# Reading an antibody interface with a Dysgonomonas monooxygenase

The target is an antibiotic biosynthesis monooxygenase from Dysgonomonas, or possibly one domain of it. The site spans helices, strands and loops, and mixes nonpolar patches with charged side chains. The binder is an antibody Fv, made of a heavy and a light variable domain.

Target sequence: MDSGKVESTVVLKCKADKIEQFKIAVSQLVHETVKEPGCEIFKIFQNKAQPDEFILWEIFKDEASLDLHMKSEYTQECFSLGLFEVVSATHHTEVI

Starting design: VH: EVTLKESGPALVKPTQTLTLTCTFSGFPLRYGFEGVGWIRQPPGKALEWLANIDGVDLKFYNPSLKNRLTISKDTSKNQVVLTMTNMDPVDTATYYCARINNHWFDVWGQGTMVTVSS VL: DIQMTQSPSSLSASVGDRVTITCLASEDILDLLAWYQQKPGKAPKLLIYAADRLQSGVPSRFSGSGSGTDYTLTISSLQPEDFATYYCQQSRSKASTFGGGTKVEIK

Modelled complex:
């Protein structure tokens, strides 16, 4: 069932020599993002078999909440560091 | 398959406003890492970036032209629109729209030639 | 604004030559640099992104290198289809900028 929430799984690829810098940057991103009133889930996982690949799982209450997150200075700064690229992003709904 | 196509008038008179439409397909223009940008190229000259818009409606303009440019999108029609005011013969160029993927223009339209003359 | 100085503005080369094109940024752009190829009458095509990553479908004779303010596109063995104009582009700032272009011509 569609809950009106915006739920996404995002695959991120990082240059091998920037993995530790990436982890530092995304730790700050997670720290700020989880404080957002519209953020329900924001978790980043590292692929054990491919350490330069990361998976973001995020849930925001609505499109407006996602927009505020994407426009925030800390989100824009994180992207501007050039540490990763988005390989894919999938919007999905929970199958109950 | 990602595609983009520019449309608009081929001829504009000085002082008129140019409106160009980029019709795209193959991506939703929904994410902040995706966008559409406009680039122009006067005949025989270098590429010049004009403006970007992303999936969360953040907009950026070339500072030297920013008072003349407006970019907008209508994702229900898969369109991005560029408006450029007070056209002058020096603005004669091929105008391209291109998809931004992360930071880069990875797919380009074919371009549309716009001539500004009396 | 970040200014991009591309050199040379043109060069002549023969098939099989190693060709090197450089871009100098006015400030550190953190590897946020792309290279594009443009043939006459055609739209540009992305070759290299993030300074050194090859775009899908681009031949391995193309490579990018550099860091900070200095970046290089190399064609290891020039082919007939590589005669074109090449542009660099920085994406570090919100006001993206292209270099002035390098025309690679047959000698």
């Amino acid at each position: 069932m569609d809950s009106g929430k915006v739920e996404s799984t995002v695959v991120l690829k990082c240059k091998a020599d920037k993995i530790e810098q990436f982890k530092i940057a995304v730790s700050q991103l997670v720290h700020e993002t989880v404080k957002e009133p519209g953020c329900e889930i924001f978790k980043i996982f590292q692929n054990k078999a491919q350490p330069d690949e990361f998976i973001l799982w995020e849930i925001f209450k609505d499109e407006a909440s996602l927009d505020l997150h994407m426009k925030s200075e800390y989100t824009q700064e994180c992207f501007s560091l050039g540490l990763f690229e988005v390989v894919s992003a999938t919007h999905h709904t929970e199958v109950i | 398959e990602v595609t983009l196509k520019e449309s608009g008038p081929a001829l504009v008179k000085p002082t008129q406003t140019l409106t160009l439409t980029c019709t795209f397909s193959g991506f939703p223009l929904r994410y902040g890492f995706e966008g559409v940008g406009w680039i122009r190229q006067p005949p025989g000259k270098a590429l010049e970036w004009l403006a970007n818009i992303d999936g969360v409606d953040l907009k950026f303009y070339n500072p030297s032209l920013k008072n003349r440019l407006t970019i907008s999108k209508d994702t229900s029609k898969n369109q991005v629109v560029l408006t450029m005011t007070n056209m002058d013969p020096v603005d004669t160029a091929t105008y391209y729209c291109a998809r931004i993927n992360n930071h880069w223009f990875d797919v380009w339209g074919q371009g549309t030639m716009v001539t500004v003359s009396s | 604004d970040i200014q991009m100085t591309q050199s040379p503005s043109s060069l002549s080369a023969s098939v099989g030559d190693r060709v090197t094109i450089t871009c100098l940024a006015s400030e550190d752009i953190l590897d946020l640099l792309a290279w594009y190829q443009q043939k006459p009458g055609k739209a540009p095509k992305l070759l290299i992104y993030a300074a050194d990553r090859l775009q899908s479908g681009v031949p391995s004779r193309f490579s990018g290198s550099g860091s900070g303010t200095d970046y290089t596109l190399t064609i290891s063995s020039l082919q007939p289809e590589d005669f074109a104009t090449y542009y660099c582009q920085q994406s570090r700032s919100k006001a993206s900028t292209f270099g002035g272009g390098t025309k690679v011509e047959i000698k």

Every structure and reported effect rests on a computer model's assessment of the interface, with nothing measured. Numbering runs sequentially along each chain and follows no antibody convention. Each variant is built from, and compared with, the best design so far, called the parent.

## 1. Heavy 58 and 102, light 30

The changes are L to Q at heavy position 58, N to L at heavy position 102, and L to Y at light position 30. Heavy L58 rests against target K71, and light L30 grazes target K18 and L81. Heavy N102 contacts target F79, E85 and V86, hydrogen bonding to the V86 backbone. If the parent acquires all three, which way does predicted binding move?

Downward, most likely, so the parent stays. The model cannot place the variant reliably. Leucine's side chain cannot make asparagine's hydrogen bond, a plausible cost, though any of the changes could be responsible.

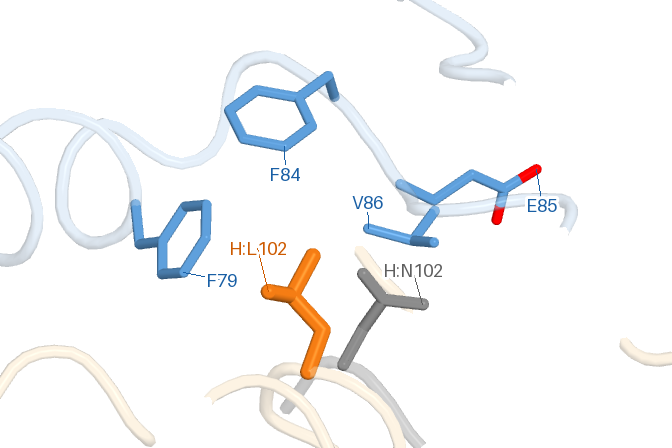
N to L at heavy position 102, with the old side chain gray, the new one orange, and target F79, F84, E85 and V86 blue. Each close-up shows one of several predicted models, with close polar atoms joined by dashes; the description keeps to bonds found in a majority of the models.

## 2. Light 30, 50 and 53

The light chain takes L to R at position 30, A to L at position 50, and R to K at position 53. Light L30 skims target K18 and L81, and light A50 has a backbone hydrogen bond with target K15. Light R53 lies against that lysine and forms a salt bridge with target E85. Is this set affinity-enhancing, affinity-reducing or affinity-neutral?

Strongly affinity-reducing, by prediction, and it is dropped. No dependable pose emerges. Added positive charge near target K18 and added bulk near K15 are both suspects.

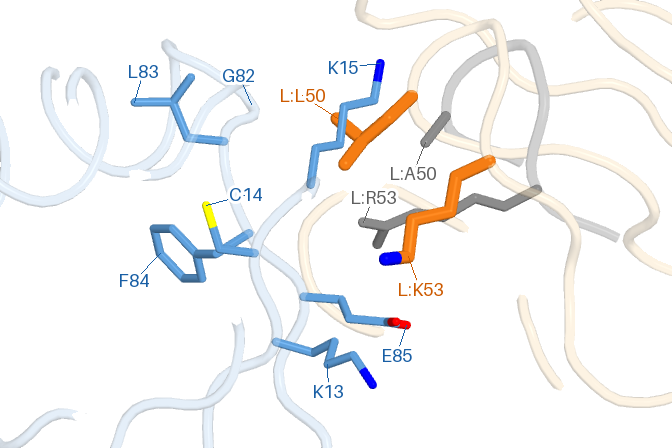
R to K at light position 53 and A to L at light position 50, with target residues including K15 and E85.

## 3. Heavy 54

Heavy D54, in CDR-H2, makes no lasting contact with the target. Is D to N at position 54 expected to increase affinity?

Yes, an increase is expected, and this variant becomes the parent. Heavy N54 has no lasting contact either, and light Y49 stops leaning on target E85. The change removes a negative charge while keeping nearly the same shape, but the contacts do not explain the gain.

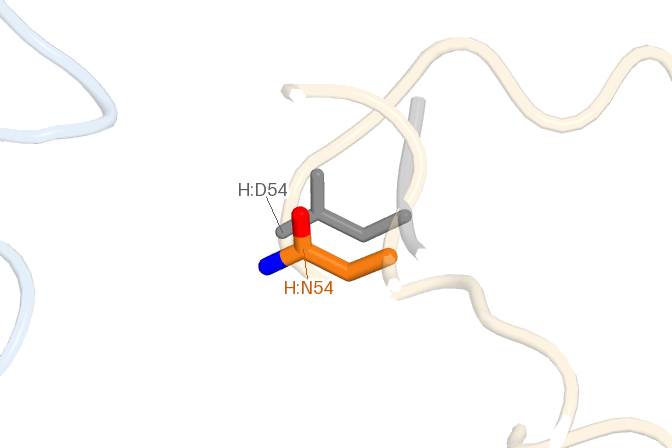
D to N at heavy position 54, with no target residue near enough to draw.

## 4. Heavy 31

Heavy Y31, in CDR-H1, lies against target A89 and H91 and hydrogen bonds to H91. Where does a variant with Y to T at position 31 land relative to the parent?

Far below it in the prediction, so tyrosine stays. The variant's placement is uncertain. Threonine keeps a hydroxyl, but probably lacks the reach and broad surface needed to cover this target strand.

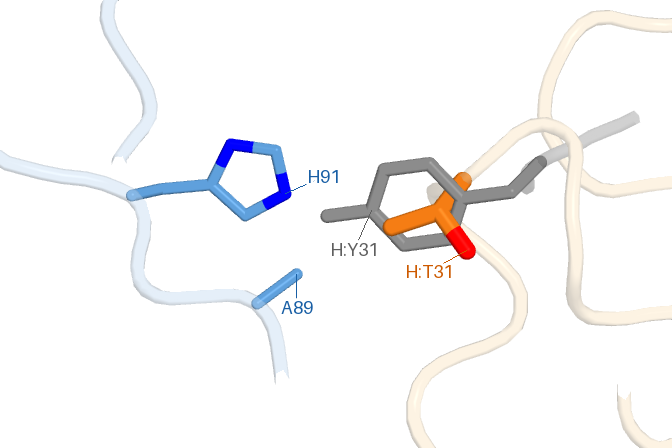
Y to T at heavy position 31, beside target A89 and H91.

## 5. Light 32

Light L32, in CDR-L1, sits against target G82. If the parent acquires L to Y at position 32, which way does predicted binding move?

Sharply downward, most likely, and the change is set aside. The model finds no convincing arrangement. Glycine has no side chain and lets a neighbour approach the backbone closely, so a long, rigid ring may not fit where leucine does.

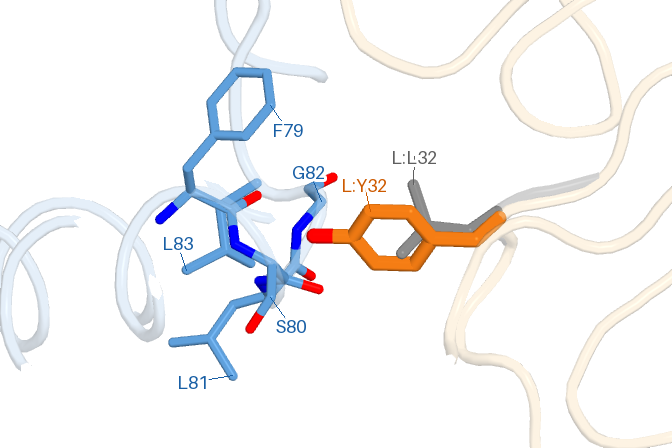
L to Y at light position 32, laid onto the parent's pose near target F79 through L83.

## 6. Heavy 102

Heavy N102, in CDR-H3, touches target F79 and E85 and hydrogen bonds to the backbone of target V86. Does N to W at position 102 enhance affinity, reduce it or leave it alone?

It greatly reduces predicted affinity, so asparagine stays. No trustworthy pose is available. Together with the earlier variant containing leucine here, this suggests that the target backbone prefers a compact polar partner to hydrophobic bulk.

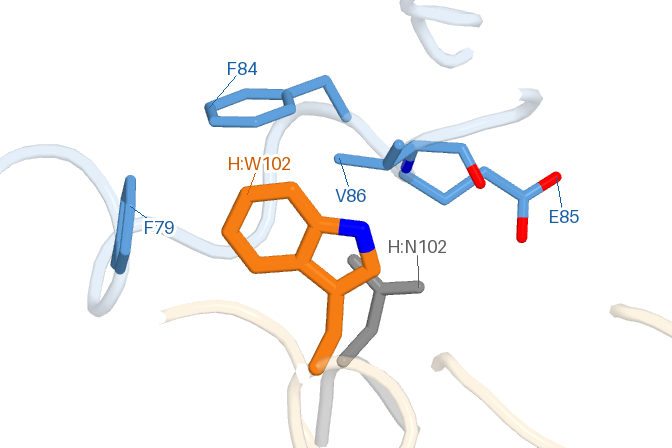
N to W at heavy position 102, with target F79, F84, E85 and V86.

## 7. Light 52

Light D52, in CDR-L2, forms a salt bridge with target K15. Is D to W at position 52 expected to increase affinity?

No; a large decrease is expected, and the parent is kept. The model cannot settle on a complex. Tryptophan removes the lysine's charge partner and adds a large ring, either of which could account for the loss.

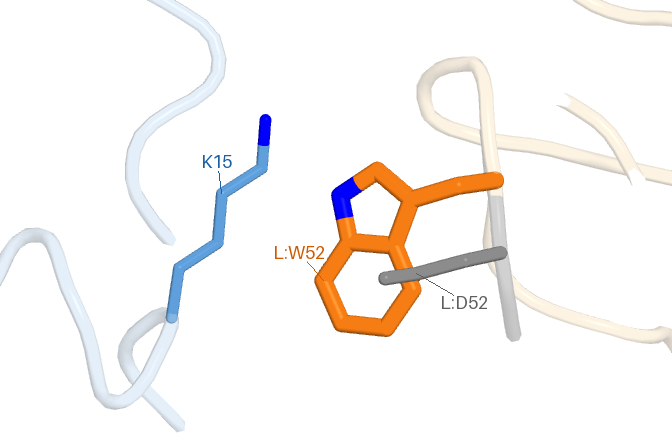
D to W at light position 52, beside target K15.

## 8. Heavy 33

Heavy F33, in CDR-H1, nestles against target F79, V86 and A89. Where does F to S at position 33 leave the variant relative to the parent?

Far below it, as modelled, so phenylalanine stays. The new contacts cannot be read with confidence. All three target residues are nonpolar, and small, polar serine probably leaves their shared surface poorly covered.

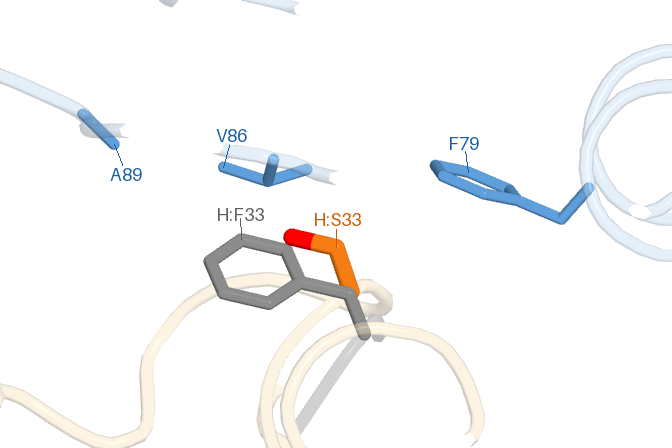
F to S at heavy position 33, with target F79, V86 and A89.

## 9. Heavy 36

Heavy V36, in CDR-H1, has no consistent target contact. If the parent acquires V to I at position 36, which way does predicted binding move?

Probably nowhere; it stays about flat, and the parent keeps valine. Isoleucine likewise has no consistent contact, while heavy V56 stops resting on target K71. One extra carbon away from the target seems to matter little in this parent.

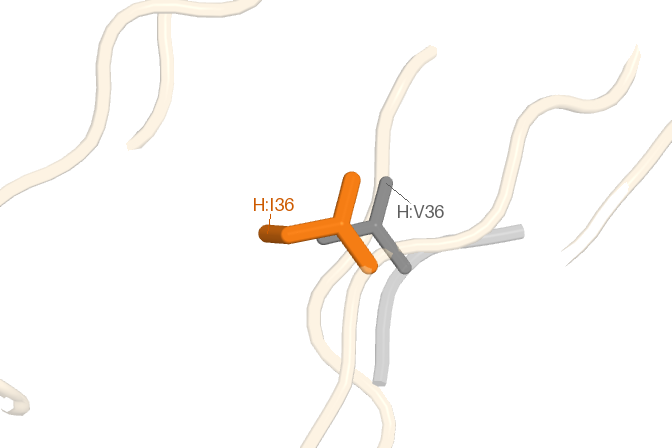
V to I at heavy position 36, with no target residue close enough to show.

## 10. Heavy 31 and 58, light 53

This variant combines Y to F at heavy position 31, L to I at heavy position 58, and R to T at light position 53. Heavy Y31 touches target A89 and H91, hydrogen bonding to the latter, and heavy L58 meets target K71 and Q76. Light R53 contacts target K15 and pairs with E85. Is the combination affinity-enhancing, affinity-reducing or affinity-neutral?

Affinity-reducing, the model predicts, and it is not kept. Its pose is unresolved. Phenylalanine lacks tyrosine's hydroxyl and threonine lacks arginine's charge, so lost polar interactions are a reasonable guess, with no single change isolated.

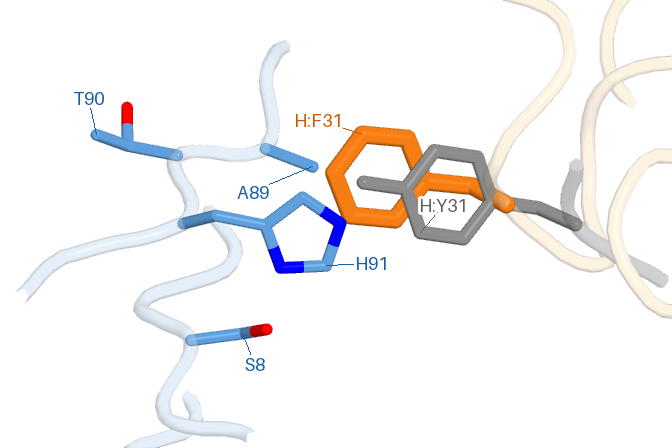
Y to F at heavy position 31, with target S8, A89, T90 and H91.

## 11. Heavy 33 and 56, light 50

The changes are F to K at heavy position 33, V to W at heavy position 56, and A to Y at light position 50. Heavy F33 covers target F79, V86 and A89. Heavy V56 touches target M70 and K71, with a backbone hydrogen bond to K71, and light A50 has one to target K15. Is affinity expected to rise?

No; a steep fall is expected, and the parent stands. The binder has no reliable placement. Lysine would put a charge on a nonpolar patch, and the two large aromatics may crowd their surroundings.

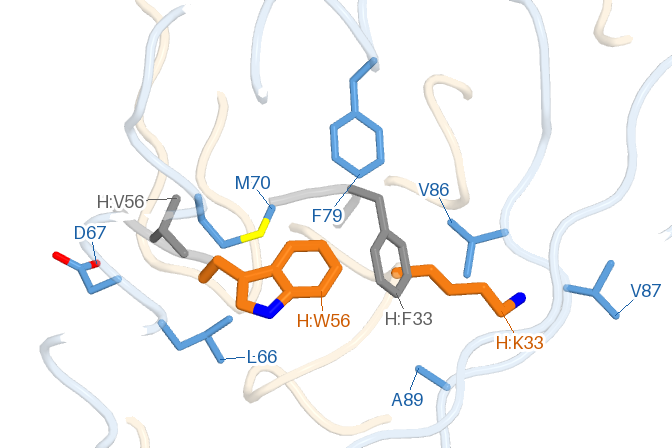
V to W at heavy position 56 and F to K at heavy position 33, with target residues including M70, F79, V86 and A89.

## 12. Heavy 55, light 32 and 95

This variant combines G to A at heavy position 55, L to I at light position 32, and A to S at light position 95. Light L32 touches target G82, while heavy G55 and light A95 have no persistent target contact. Where does it land relative to the parent?

Above it in the prediction, and all three changes carry forward. Light I32 still meets target G82, the other two still lack persistent contacts, and heavy W104 now rests against target E85. A subtle adjustment of the loops may be responsible, but no one change can take the credit.

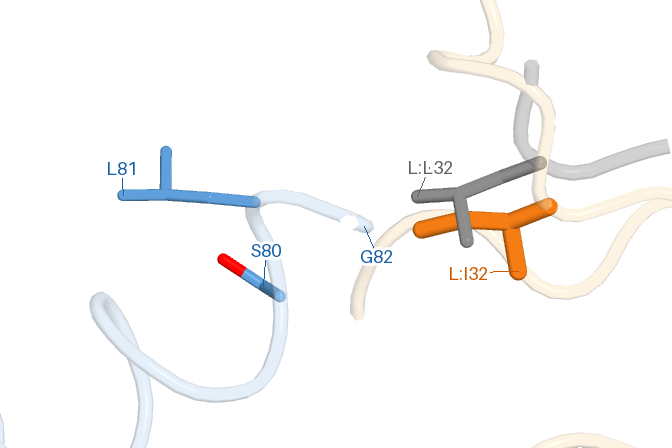
L to I at light position 32, with target S80, L81 and G82.

## 13. Heavy 104, light 32 and 53

The changes are W to Y at heavy position 104, I to L at light position 32, and R to T at light position 53. Heavy W104 touches and hydrogen bonds to target E85, light I32 meets target G82, and light R53 lies along target K15. If the parent acquires these, which way does predicted binding move?

Downward, most likely, so none is kept. Heavy Y104 has no stable contact, light T53 only brushes target K15, and heavy N102 loses touch with target F79. Light L32 still meets target G82. Thinner contact around target E85 and K15 is a likely cause, though the changes cannot be separated.

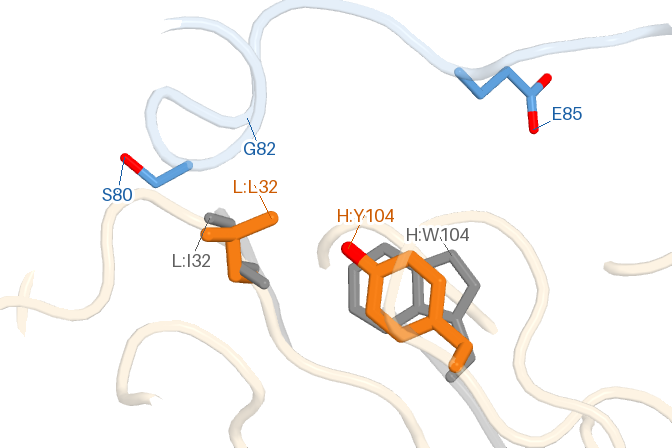
I to L at light position 32 and W to Y at heavy position 104, with target S80, G82 and E85.

## 14. Heavy 32

Heavy G32, in CDR-H1, makes only glancing contact with target M70. Is G to S at position 32 affinity-enhancing, affinity-reducing or affinity-neutral?

Roughly affinity-neutral, as computed, and glycine stays. Serine makes fuller contact with target M70, but heavy L58 loses its contact with target K71. The gain and loss may cancel.

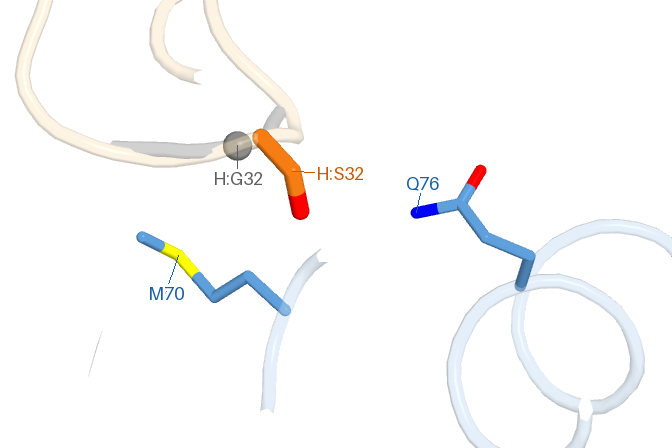
G to S at heavy position 32, with target M70 and Q76.

## 15. Heavy 36

Heavy V36 still has no consistent target contact, but the parent now includes heavy A55, light I32 and light S95. Is V to I at heavy position 36 expected to increase affinity here?

Yes, an increase is expected, and the variant becomes the parent. Heavy I36 makes no consistent contact, while heavy W104 no longer rests against target E85, nor light R53 against target K15. These contacts do not explain the gain. Since the same change is neutral in variant 9, its effect may depend on the surrounding sequence.

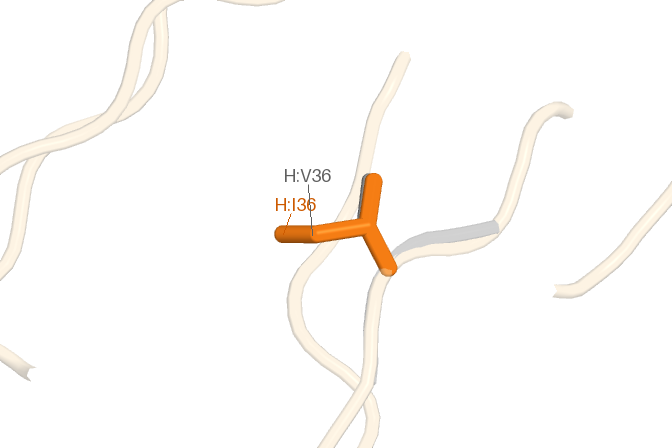
V to I at heavy position 36, with no target residue within drawing range.

## 16. Heavy 30, light 31 and 32

This variant combines R to Q at heavy position 30, D to Y at light position 31, and I to G at light position 32. Heavy R30 touches and hydrogen bonds to target H91. Light D31 forms salt bridges with target K15 and K18, and light I32 meets target G82. Where does it land relative to the parent?

Far below it, by prediction, and it is discarded. The model offers no credible pose. Tyrosine cannot replace aspartate's charge, and glycine leaves no side chain to meet the target loop, so several losses may add up.

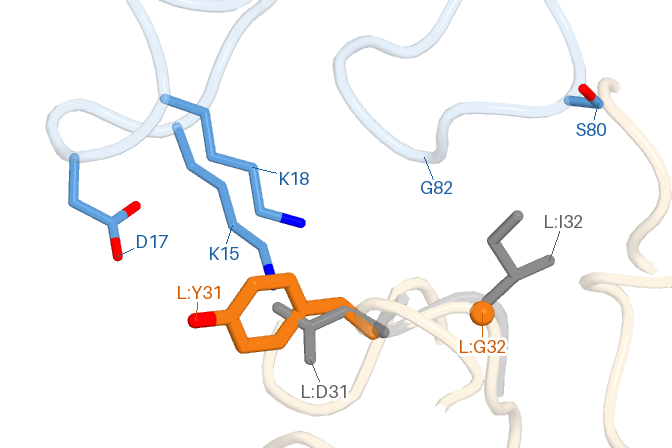
D to Y at light position 31 and I to G at light position 32, laid onto the parent's pose near target residues including K15, K18 and G82.

## 17. Heavy 30, light 30 and 31

The changes are R to P at heavy position 30, L to K at light position 30, and D to R at light position 31. Heavy R30 contacts and hydrogen bonds to target H91, light L30 rests on target L81, and light D31 pairs with target K15 and K18. If the parent acquires these, which way does predicted binding move?

Steeply downward, most likely, so the parent remains. The variant's position is too uncertain to read. Two new positive side chains near the target lysines probably cause repulsion, and proline cannot reproduce arginine's hydrogen bonding. Their separate shares are unknown.

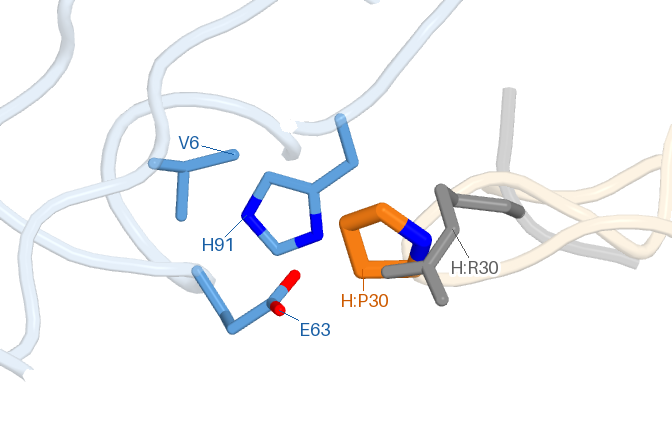
R to P at heavy position 30, laid onto the parent's pose near target V6, E63 and H91.

## What this target wants from a binder

The best design is variant 15, which carries heavy I36, N54 and A55 with light I32 and S95. Its predicted binding is far better than that of the starting design, and its interface is modelled with moderate confidence.

Final design: VH: EVTLKESGPALVKPTQTLTLTCTFSGFPLRYGFEGIGWIRQPPGKALEWLANINAVDLKFYNPSLKNRLTISKDTSKNQVVLTMTNMDPVDTATYYCARINNHWFDVWGQGTMVTVSS VL: DIQMTQSPSSLSASVGDRVTITCLASEDILDILAWYQQKPGKAPKLLIYAADRLQSGVPSRFSGSGSGTDYTLTISSLQPEDFATYYCQQSRSKSSTFGGGTKVEIK

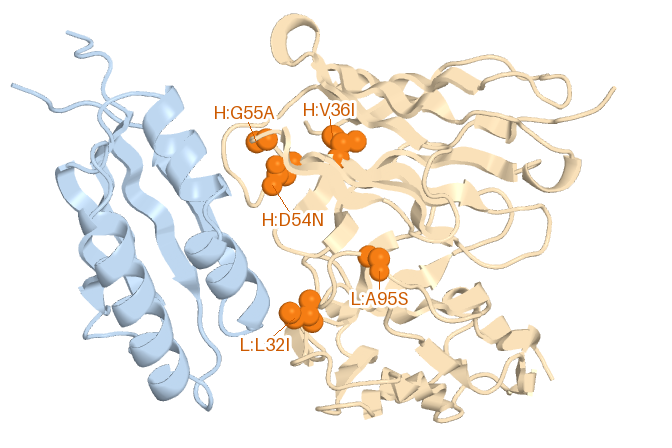
The whole final complex, with the target pale blue, the binder pale orange, and side chains that differ from the start as orange spheres.

On the heavy chain, the predictions favor aromatics at positions 31 and 33. In the final model, heavy Y31 contacts target S8, L66, M70 and A89 and hydrogen bonds to S8, while heavy F33 covers target V86 and A89. They also favor compact, polar heavy N102 at the backbone of target V86. Heavy H103 bonds to the backbone of target F79 but is never varied. Heavy R30 meets target H91, and heavy V56 and L58 lie around target K71. Evidence for these three, and for heavy W104, comes only from combined changes.

On the light chain, the predictions favor acidic side chains facing target K15 and K18, supplied by light D52 and, on evidence from combined changes, light D31. Small light A50 bonds through the backbone to target K15, and light R53 pairs with target E85. Medium aliphatic side chains at light positions 30 and 32 appear to suit target L81 and G82.

The predictions disfavor shrinking the aromatics at heavy positions 31 and 33, or placing large rings at heavy position 102 or light positions 32 and 52. Variants that add positive charge near target K15 and K18 also fare poorly. What the predictions favor is keeping the main contacts and making conservative changes around them, mostly at positions with no lasting target contact.